Researcher: The target is the NIF system FeS cluster assembly NifU C-terminal domain-containing protein.

Target sequence: MPINTDDPGVKTVLDNMETIVASEGGSLDLVSLDDNQLTVKYNKGTNEECPECVPDHDMVKMMIENSLSIYAPHISLTDLV

Starting nanobody, numbered sequentially along the chain: DVQLVESGGGLVQPGGSLRLSCAASGFTFSDSIMGWFRQAPGKEREFIGAIFSGTGSAYYADSEQGRFTISRDNSKNTLYLQMNSLRPEDTAVYYCAKLAPGSFRLLSSRGYEYWGQGTLVTVSS

Folding the sequences together gives this model.
């Protein structure tokens, strides 16, 4: 599902990441974006055909941080819940 | 033409160290997520770790945490793997690989689109 936010860089990051986690049965929810502080909820999926393809919270956190450094470098990922 | 060329492999005694290099060409190295894998005789290709392009942070497989360090030098288009405290079970062909654009299957070889030919590391007393 696309994620709504007014920051176009954050939107790019979260839309791309939502597509990726959804392909492994998961989802992302935007919890908050205040004062350049981003909080995201990651709902981990399951993929019986490729269990190792399902990223854990640490992997998703690093992936979001990497994408933010490119598309929205002013935004910090404060928390991935 | 994309090319990845590993070097630095060889024979080393247990407890020793090696630094592997991966020279990259034919793509924008600084924009690419890169990974290291290895394959021991009779085993499947095993993920060692990957290094992110934007942050420069590295994600490591649980099994080798603390002994191996991945780094990159974007000015030289080169990826590195520093291996310390080597053990005989580290004997394998080591491969560098380029993650496919838009892929985040870092732990699976299926996420990587280009591979080097590999460099052999033998750890033996």

Modeller: Every structure and binding effect discussed here is computed rather than measured.

Researcher: What does the swap L106I in the binder's CDR3 do?

Modeller: Predicted affinity stays about level, so the starting design remains the incumbent. Leucine and isoleucine both rest against target M59, and in the variant binder F52 also reaches that methionine. The two side chains match in size and are similarly hydrophobic, which probably makes the change in branching tolerable.

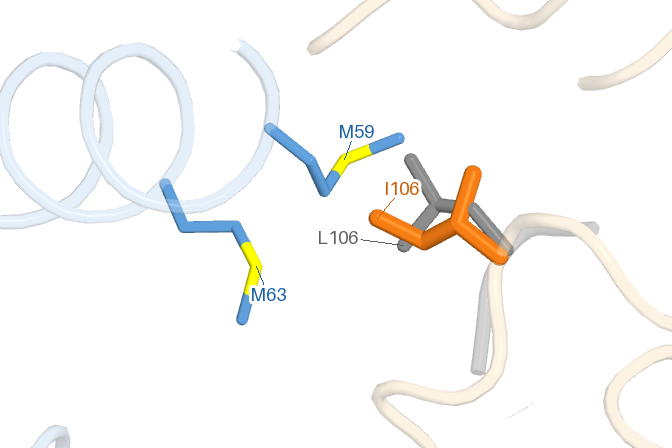
L106I beside target M59 and M63, with the old side chain gray, the new one orange and the target's residues blue. Only one of the repeated predictions is pictured each time, with dashes for its possible hydrogen bonds; the text follows the consensus of the predictions, so the two can differ.

Researcher: And T55E, in CDR2?

Modeller: Computed binding goes down sharply. Binder T55 lies against target E65 and N66, with a backbone hydrogen bond to N66. The glutamate design cannot be placed reliably, so its contacts are unknown, but a longer, negative side chain near target E65 could bring both crowding and repulsion.

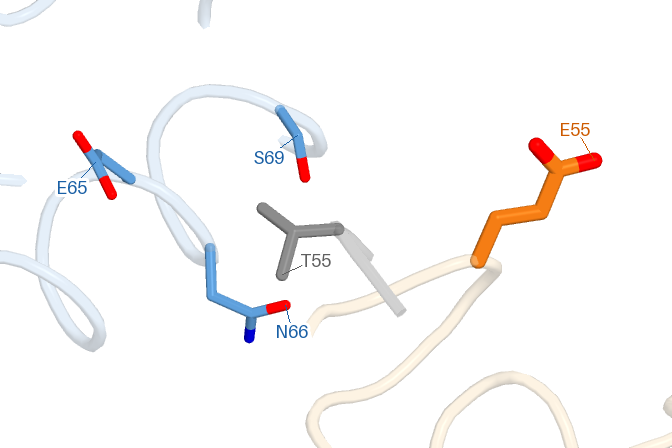
T55E laid onto the earlier design's pose, with target E65, N66 and S69.

Researcher: How does I33S in CDR1 fare?

Modeller: Predicted affinity falls. Binder I33 only grazes target N66, yet the serine design has no dependable docked arrangement. So light a contact hardly explains the loss; perhaps isoleucine's bulk supports the neighbouring binding loops.

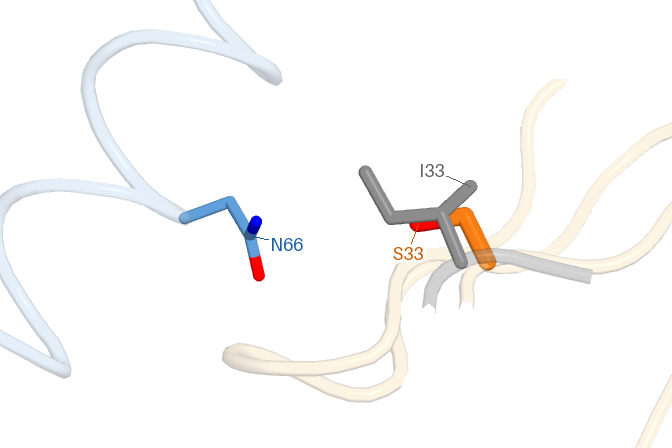
I33S with target N66.

Researcher: What about L107Y in CDR3?

Modeller: That swap sends computed binding down. Binder L107 makes a hydrophobic contact with target M59, whereas the tyrosine design's placement is uncertain. A broad, rigid ring may fit here less easily than an aliphatic chain.

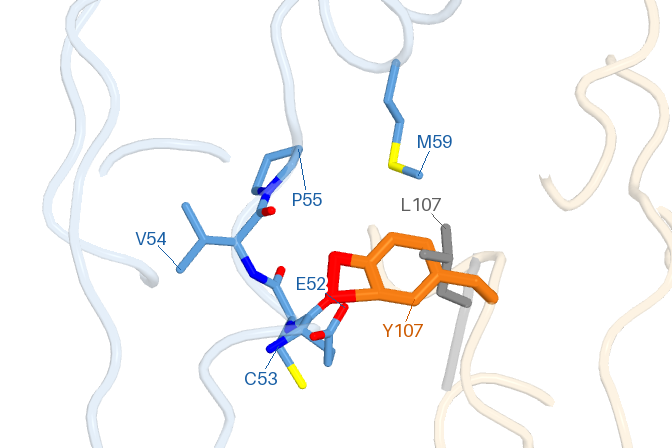
L107Y with target E52, C53, V54, P55 and M59.

Researcher: Further along CDR3, what happens with R110L?

Modeller: Predicted affinity hardly moves, and the incumbent stays. Binder R110 forms a salt bridge with target E52, while leucine finds no lasting partner. That bridge apparently adds little, as is common for charge pairs that must compete with water.

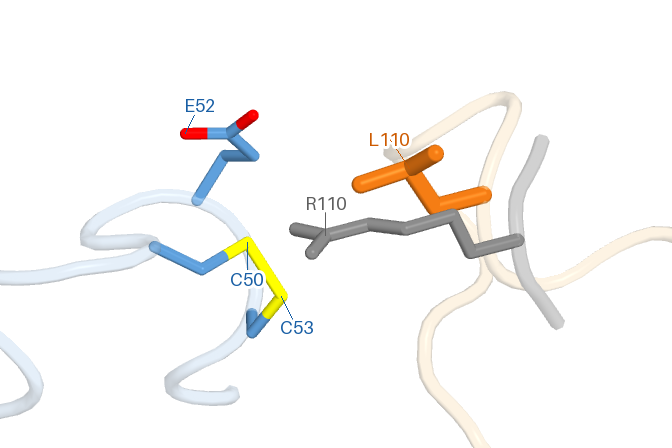
R110L with target C50, E52 and C53.

Researcher: What comes of S57R in CDR2?

Modeller: Computed binding is about the same, so the swap is not kept. Serine just brushes target M62, and arginine makes a salt bridge with target E65. The cost of ordering and partly dehydrating a long side chain may cancel the attraction.

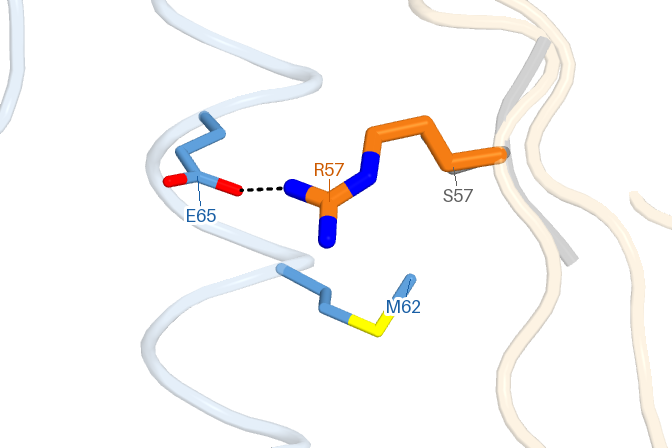
S57R with target M62 and E65.

Researcher: And next door, A58F?

Modeller: Predicted affinity falls steeply. Binder A58 has only marginal contact with target M62, and with phenylalanine no convincing complex emerges. The position probably lacks room for a ring, which could distort CDR2 or hold it away from the target.

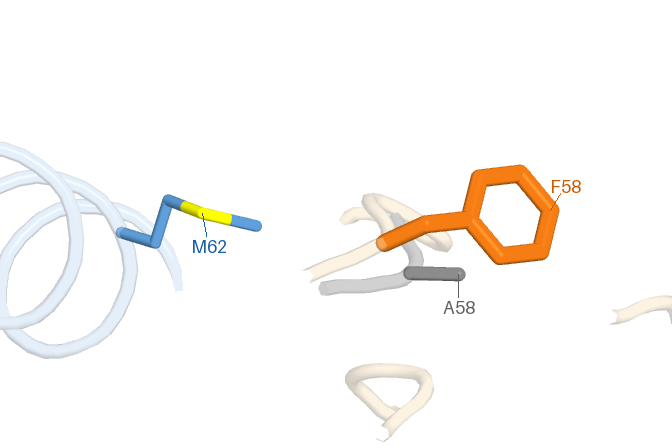
A58F with target M62.

Researcher: Back in CDR3, how does L106F compare with the incumbent?

Modeller: Computed binding goes down. Leucine sits against target M59, but the phenylalanine design's contacts cannot be read with confidence. Since isoleucine is tolerated, size and shape seem to matter here as well as hydrophobicity.

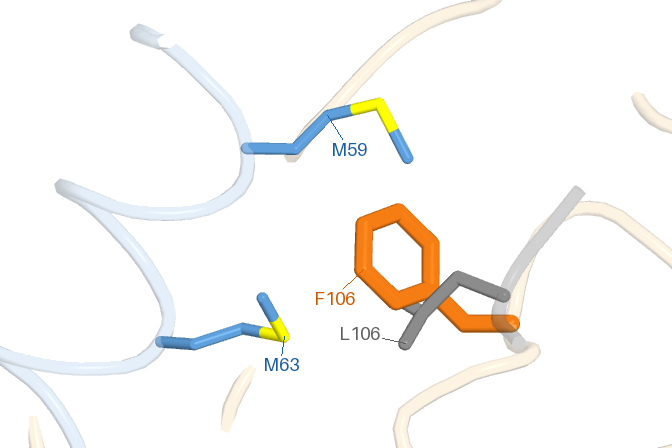
L106F with target M59 and M63.

Researcher: What is the effect of T55S in CDR2?

Modeller: Predicted affinity falls, though less than with glutamate. Serine keeps threonine's hydroxyl but lacks its methyl group, and the design has no well-defined position on the target. That methyl may help the packing against target E65 and N66, or steady the loop for its backbone hydrogen bond.

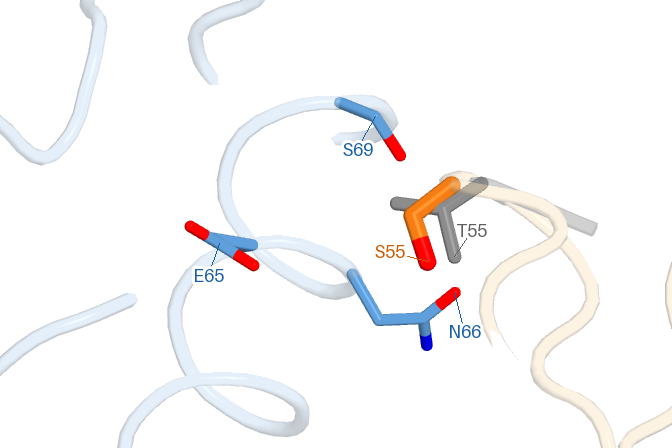
T55S with target E65, N66 and S69.

Researcher: And F52L, in the same loop?

Modeller: Computed binding goes down with this swap. The ring of binder F52 spans M62, M63 and N66 on a target helix, while the leucine design docks ambiguously. Leucine is hydrophobic too, but probably cannot cover the same patch.

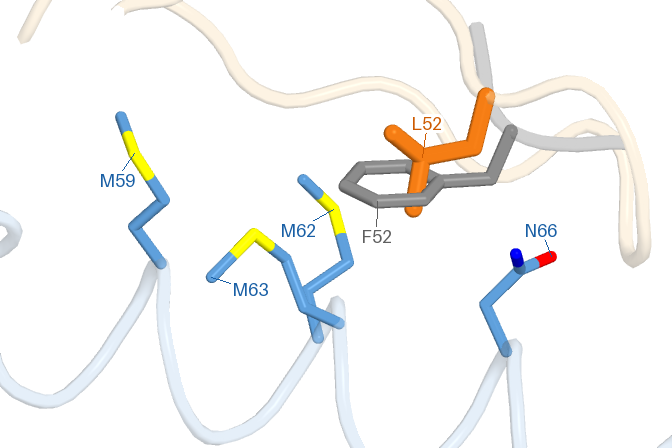
F52L with target M59, M62, M63 and N66.

Researcher: What about F52R?

Modeller: There is a large fall in predicted affinity. The ring that meets target M62, M63 and N66 is gone, and no trustworthy binding arrangement results. Putting a charge among methionines is likely costly, which would explain why arginine fares worse than leucine.

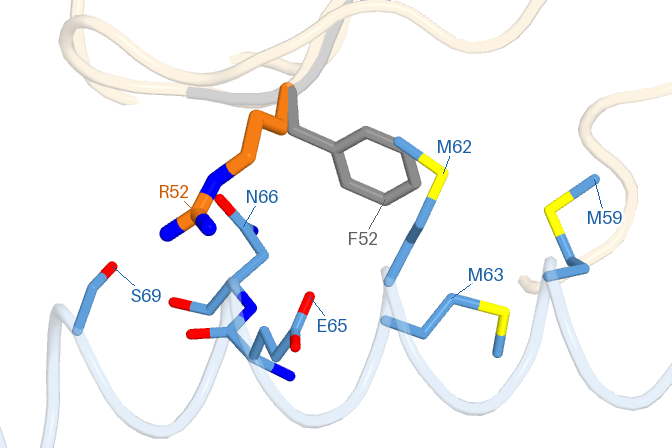
F52R laid onto the earlier design's pose, with target residues including M59, M62, M63 and N66.

Researcher: What does S108I in CDR3 do?

Modeller: Predicted affinity rises, and this design becomes the incumbent. Serine has no persistent contact with the target, whereas isoleucine nestles against target C50, E52 and C53. The larger hydrophobic side chain appears to extend the interface over the cysteines and the nonpolar part of the glutamate.

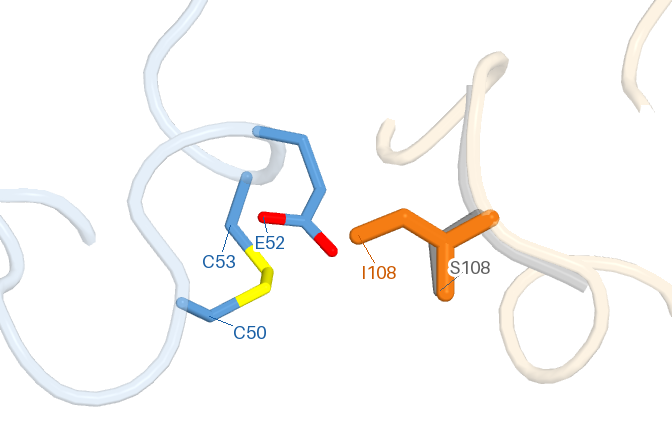
S108I with target C50, E52 and C53.

Researcher: With S108I in place, how does F104Y in CDR3 fare?

Modeller: Computed binding holds about steady, so the incumbent keeps F104. Either ring lies against target I20 and M63, although the tyrosine design loses the contact between binder L107 and target M59. The added hydroxyl seems to be accommodated without net benefit.

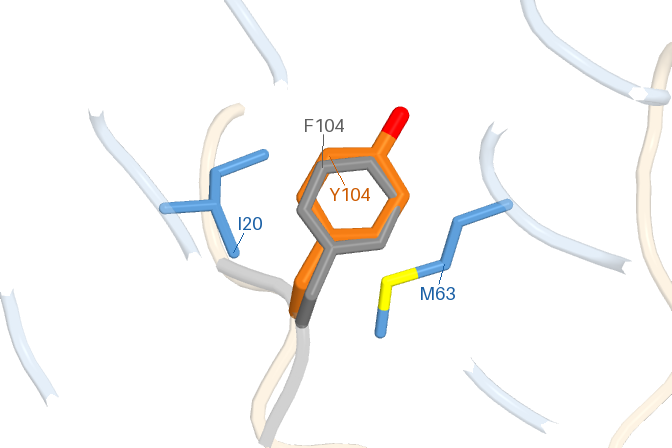
F104Y with target I20 and M63.

Researcher: And L107K, in the same loop?

Modeller: Computed binding goes up, making L107K/S108I the incumbent. Like leucine, lysine leans on target M59, presumably through its slim hydrocarbon stem, which may fit where tyrosine's ring does not. Its charge could suit the acidic surroundings, including target E52, but no salt bridge appears. Meanwhile, binder framework residue D62 comes close to the similarly charged target D56, normally an unfavorable pairing, so the contacts alone do not explain the gain.

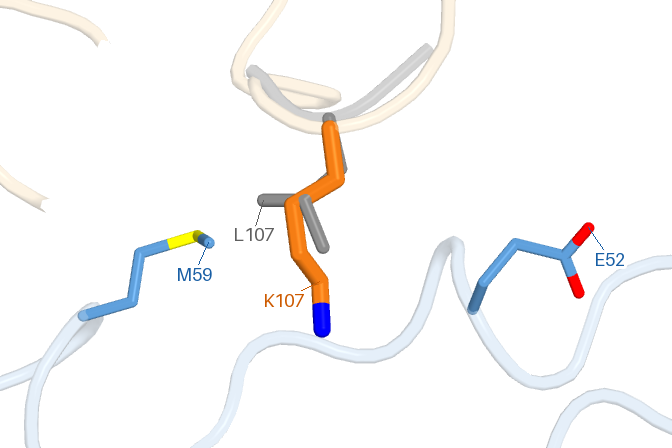
L107K with target E52 and M59.

Researcher: What happens with E113D, near the end of CDR3?

Modeller: Predicted affinity is essentially unchanged, and the swap is left behind. Neither acidic residue engages the target consistently, so shortening the side chain probably matters little to the interface.

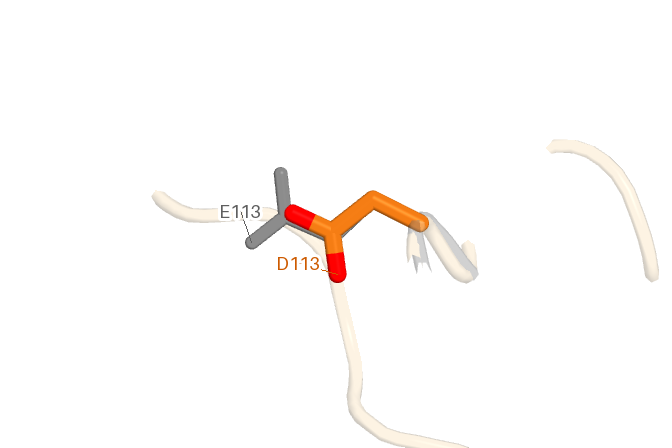
E113D, with no target residue close enough to be drawn.

Researcher: How about Y59M in CDR2?

Modeller: Predicted affinity falls. Binder Y59 hydrogen-bonds to target D56 and lies across target D56, D58, M59 and M62. Methionine keeps only the contacts with the two target methionines. Elsewhere, binder F104 picks up target M17, and binder D62 is no longer close to target D56, but these changes evidently do not compensate. Tyrosine seems valuable because it serves both the hydrophobic patch and its polar edge.

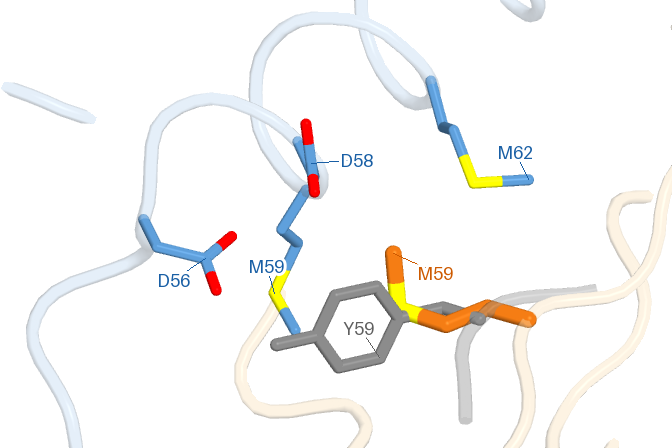
Y59M with target D56, D58, M59 and M62.

Researcher: And S53G, also in CDR2?

Modeller: Computed binding shows no clear shift, so the incumbent stands. Binder S53 makes a backbone hydrogen bond to target N66 in the starting design, but only skims that residue in the incumbent, as does glycine. The serine side chain appears to contribute little.

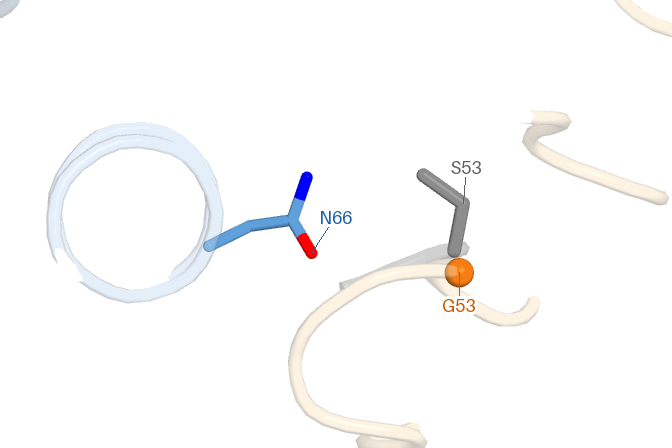
S53G with target N66.

Researcher: What does L106F do on the L107K/S108I background?

Modeller: Computed binding goes down a long way. Leucine contacts target M59, while phenylalanine reaches both target M59 and M63, so lost contact is not the explanation. The ring is unfavorable on both backgrounds, perhaps because its bulk strains CDR3 or the packing around it.

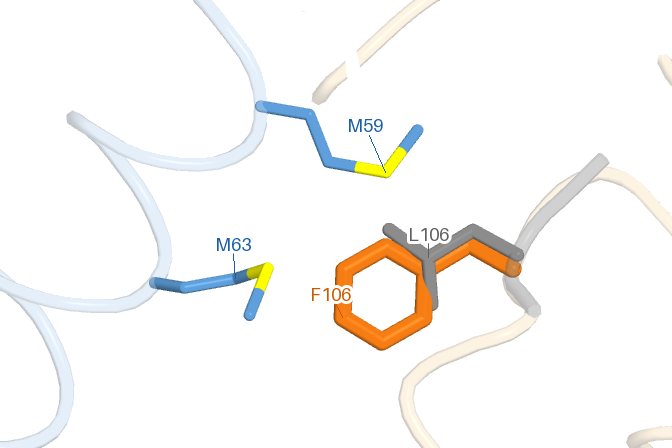
L106F beside target M59 and M63.

Researcher: Which design is best overall?

Modeller: L107K/S108I, whose predicted affinity is far above that of the starting nanobody. Confidence in its modelled interface is moderate.

Final sequence: DVQLVESGGGLVQPGGSLRLSCAASGFTFSDSIMGWFRQAPGKEREFIGAIFSGTGSAYYADSEQGRFTISRDNSKNTLYLQMNSLRPEDTAVYYCAKLAPGSFRLKISRGYEYWGQGTLVTVSS

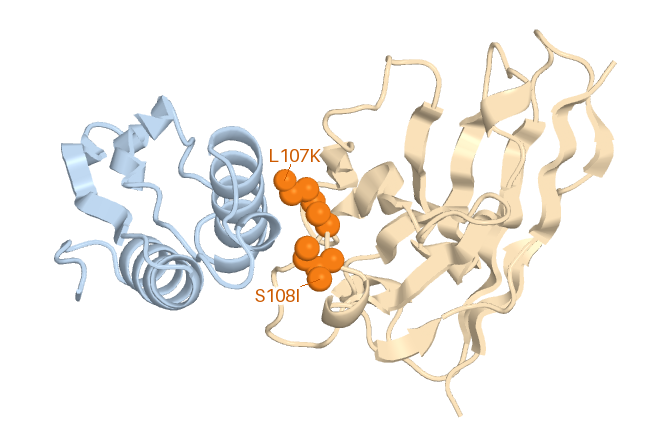
The whole final complex, with the target pale blue, the binder pale orange and the side chains changed by L107K/S108I as orange spheres.

Researcher: So what does this target want from a binder?

Modeller: The predictions favor well-fitted hydrophobic cover over target M59, M62 and M63, with hydrogen bonds at the edges. In binder CDR2, that means phenylalanine at 52, tyrosine at 59 to reach target D56, and threonine at 55, which joins binder G54 in backbone hydrogen bonding to target N66.

In binder CDR3, they favor phenylalanine or tyrosine at 104 against target I20 and M63, leucine or isoleucine at 106, lysine at 107, and isoleucine at 108 against target C50, E52 and C53. Binder R105 keeps a salt bridge with target E24, though no swap tests its worth. Adding a bridge at binder position 57 or removing one at 110 barely alters computed binding.

On the binder, the predictions argue against rings at 58, 106 and 107, arginine or leucine at 52, glutamate or serine at 55, methionine at 59, and shrinking I33 to serine. They favor preserving the fit on the target's methionines while extending hydrophobic contact to the neighbouring cysteines.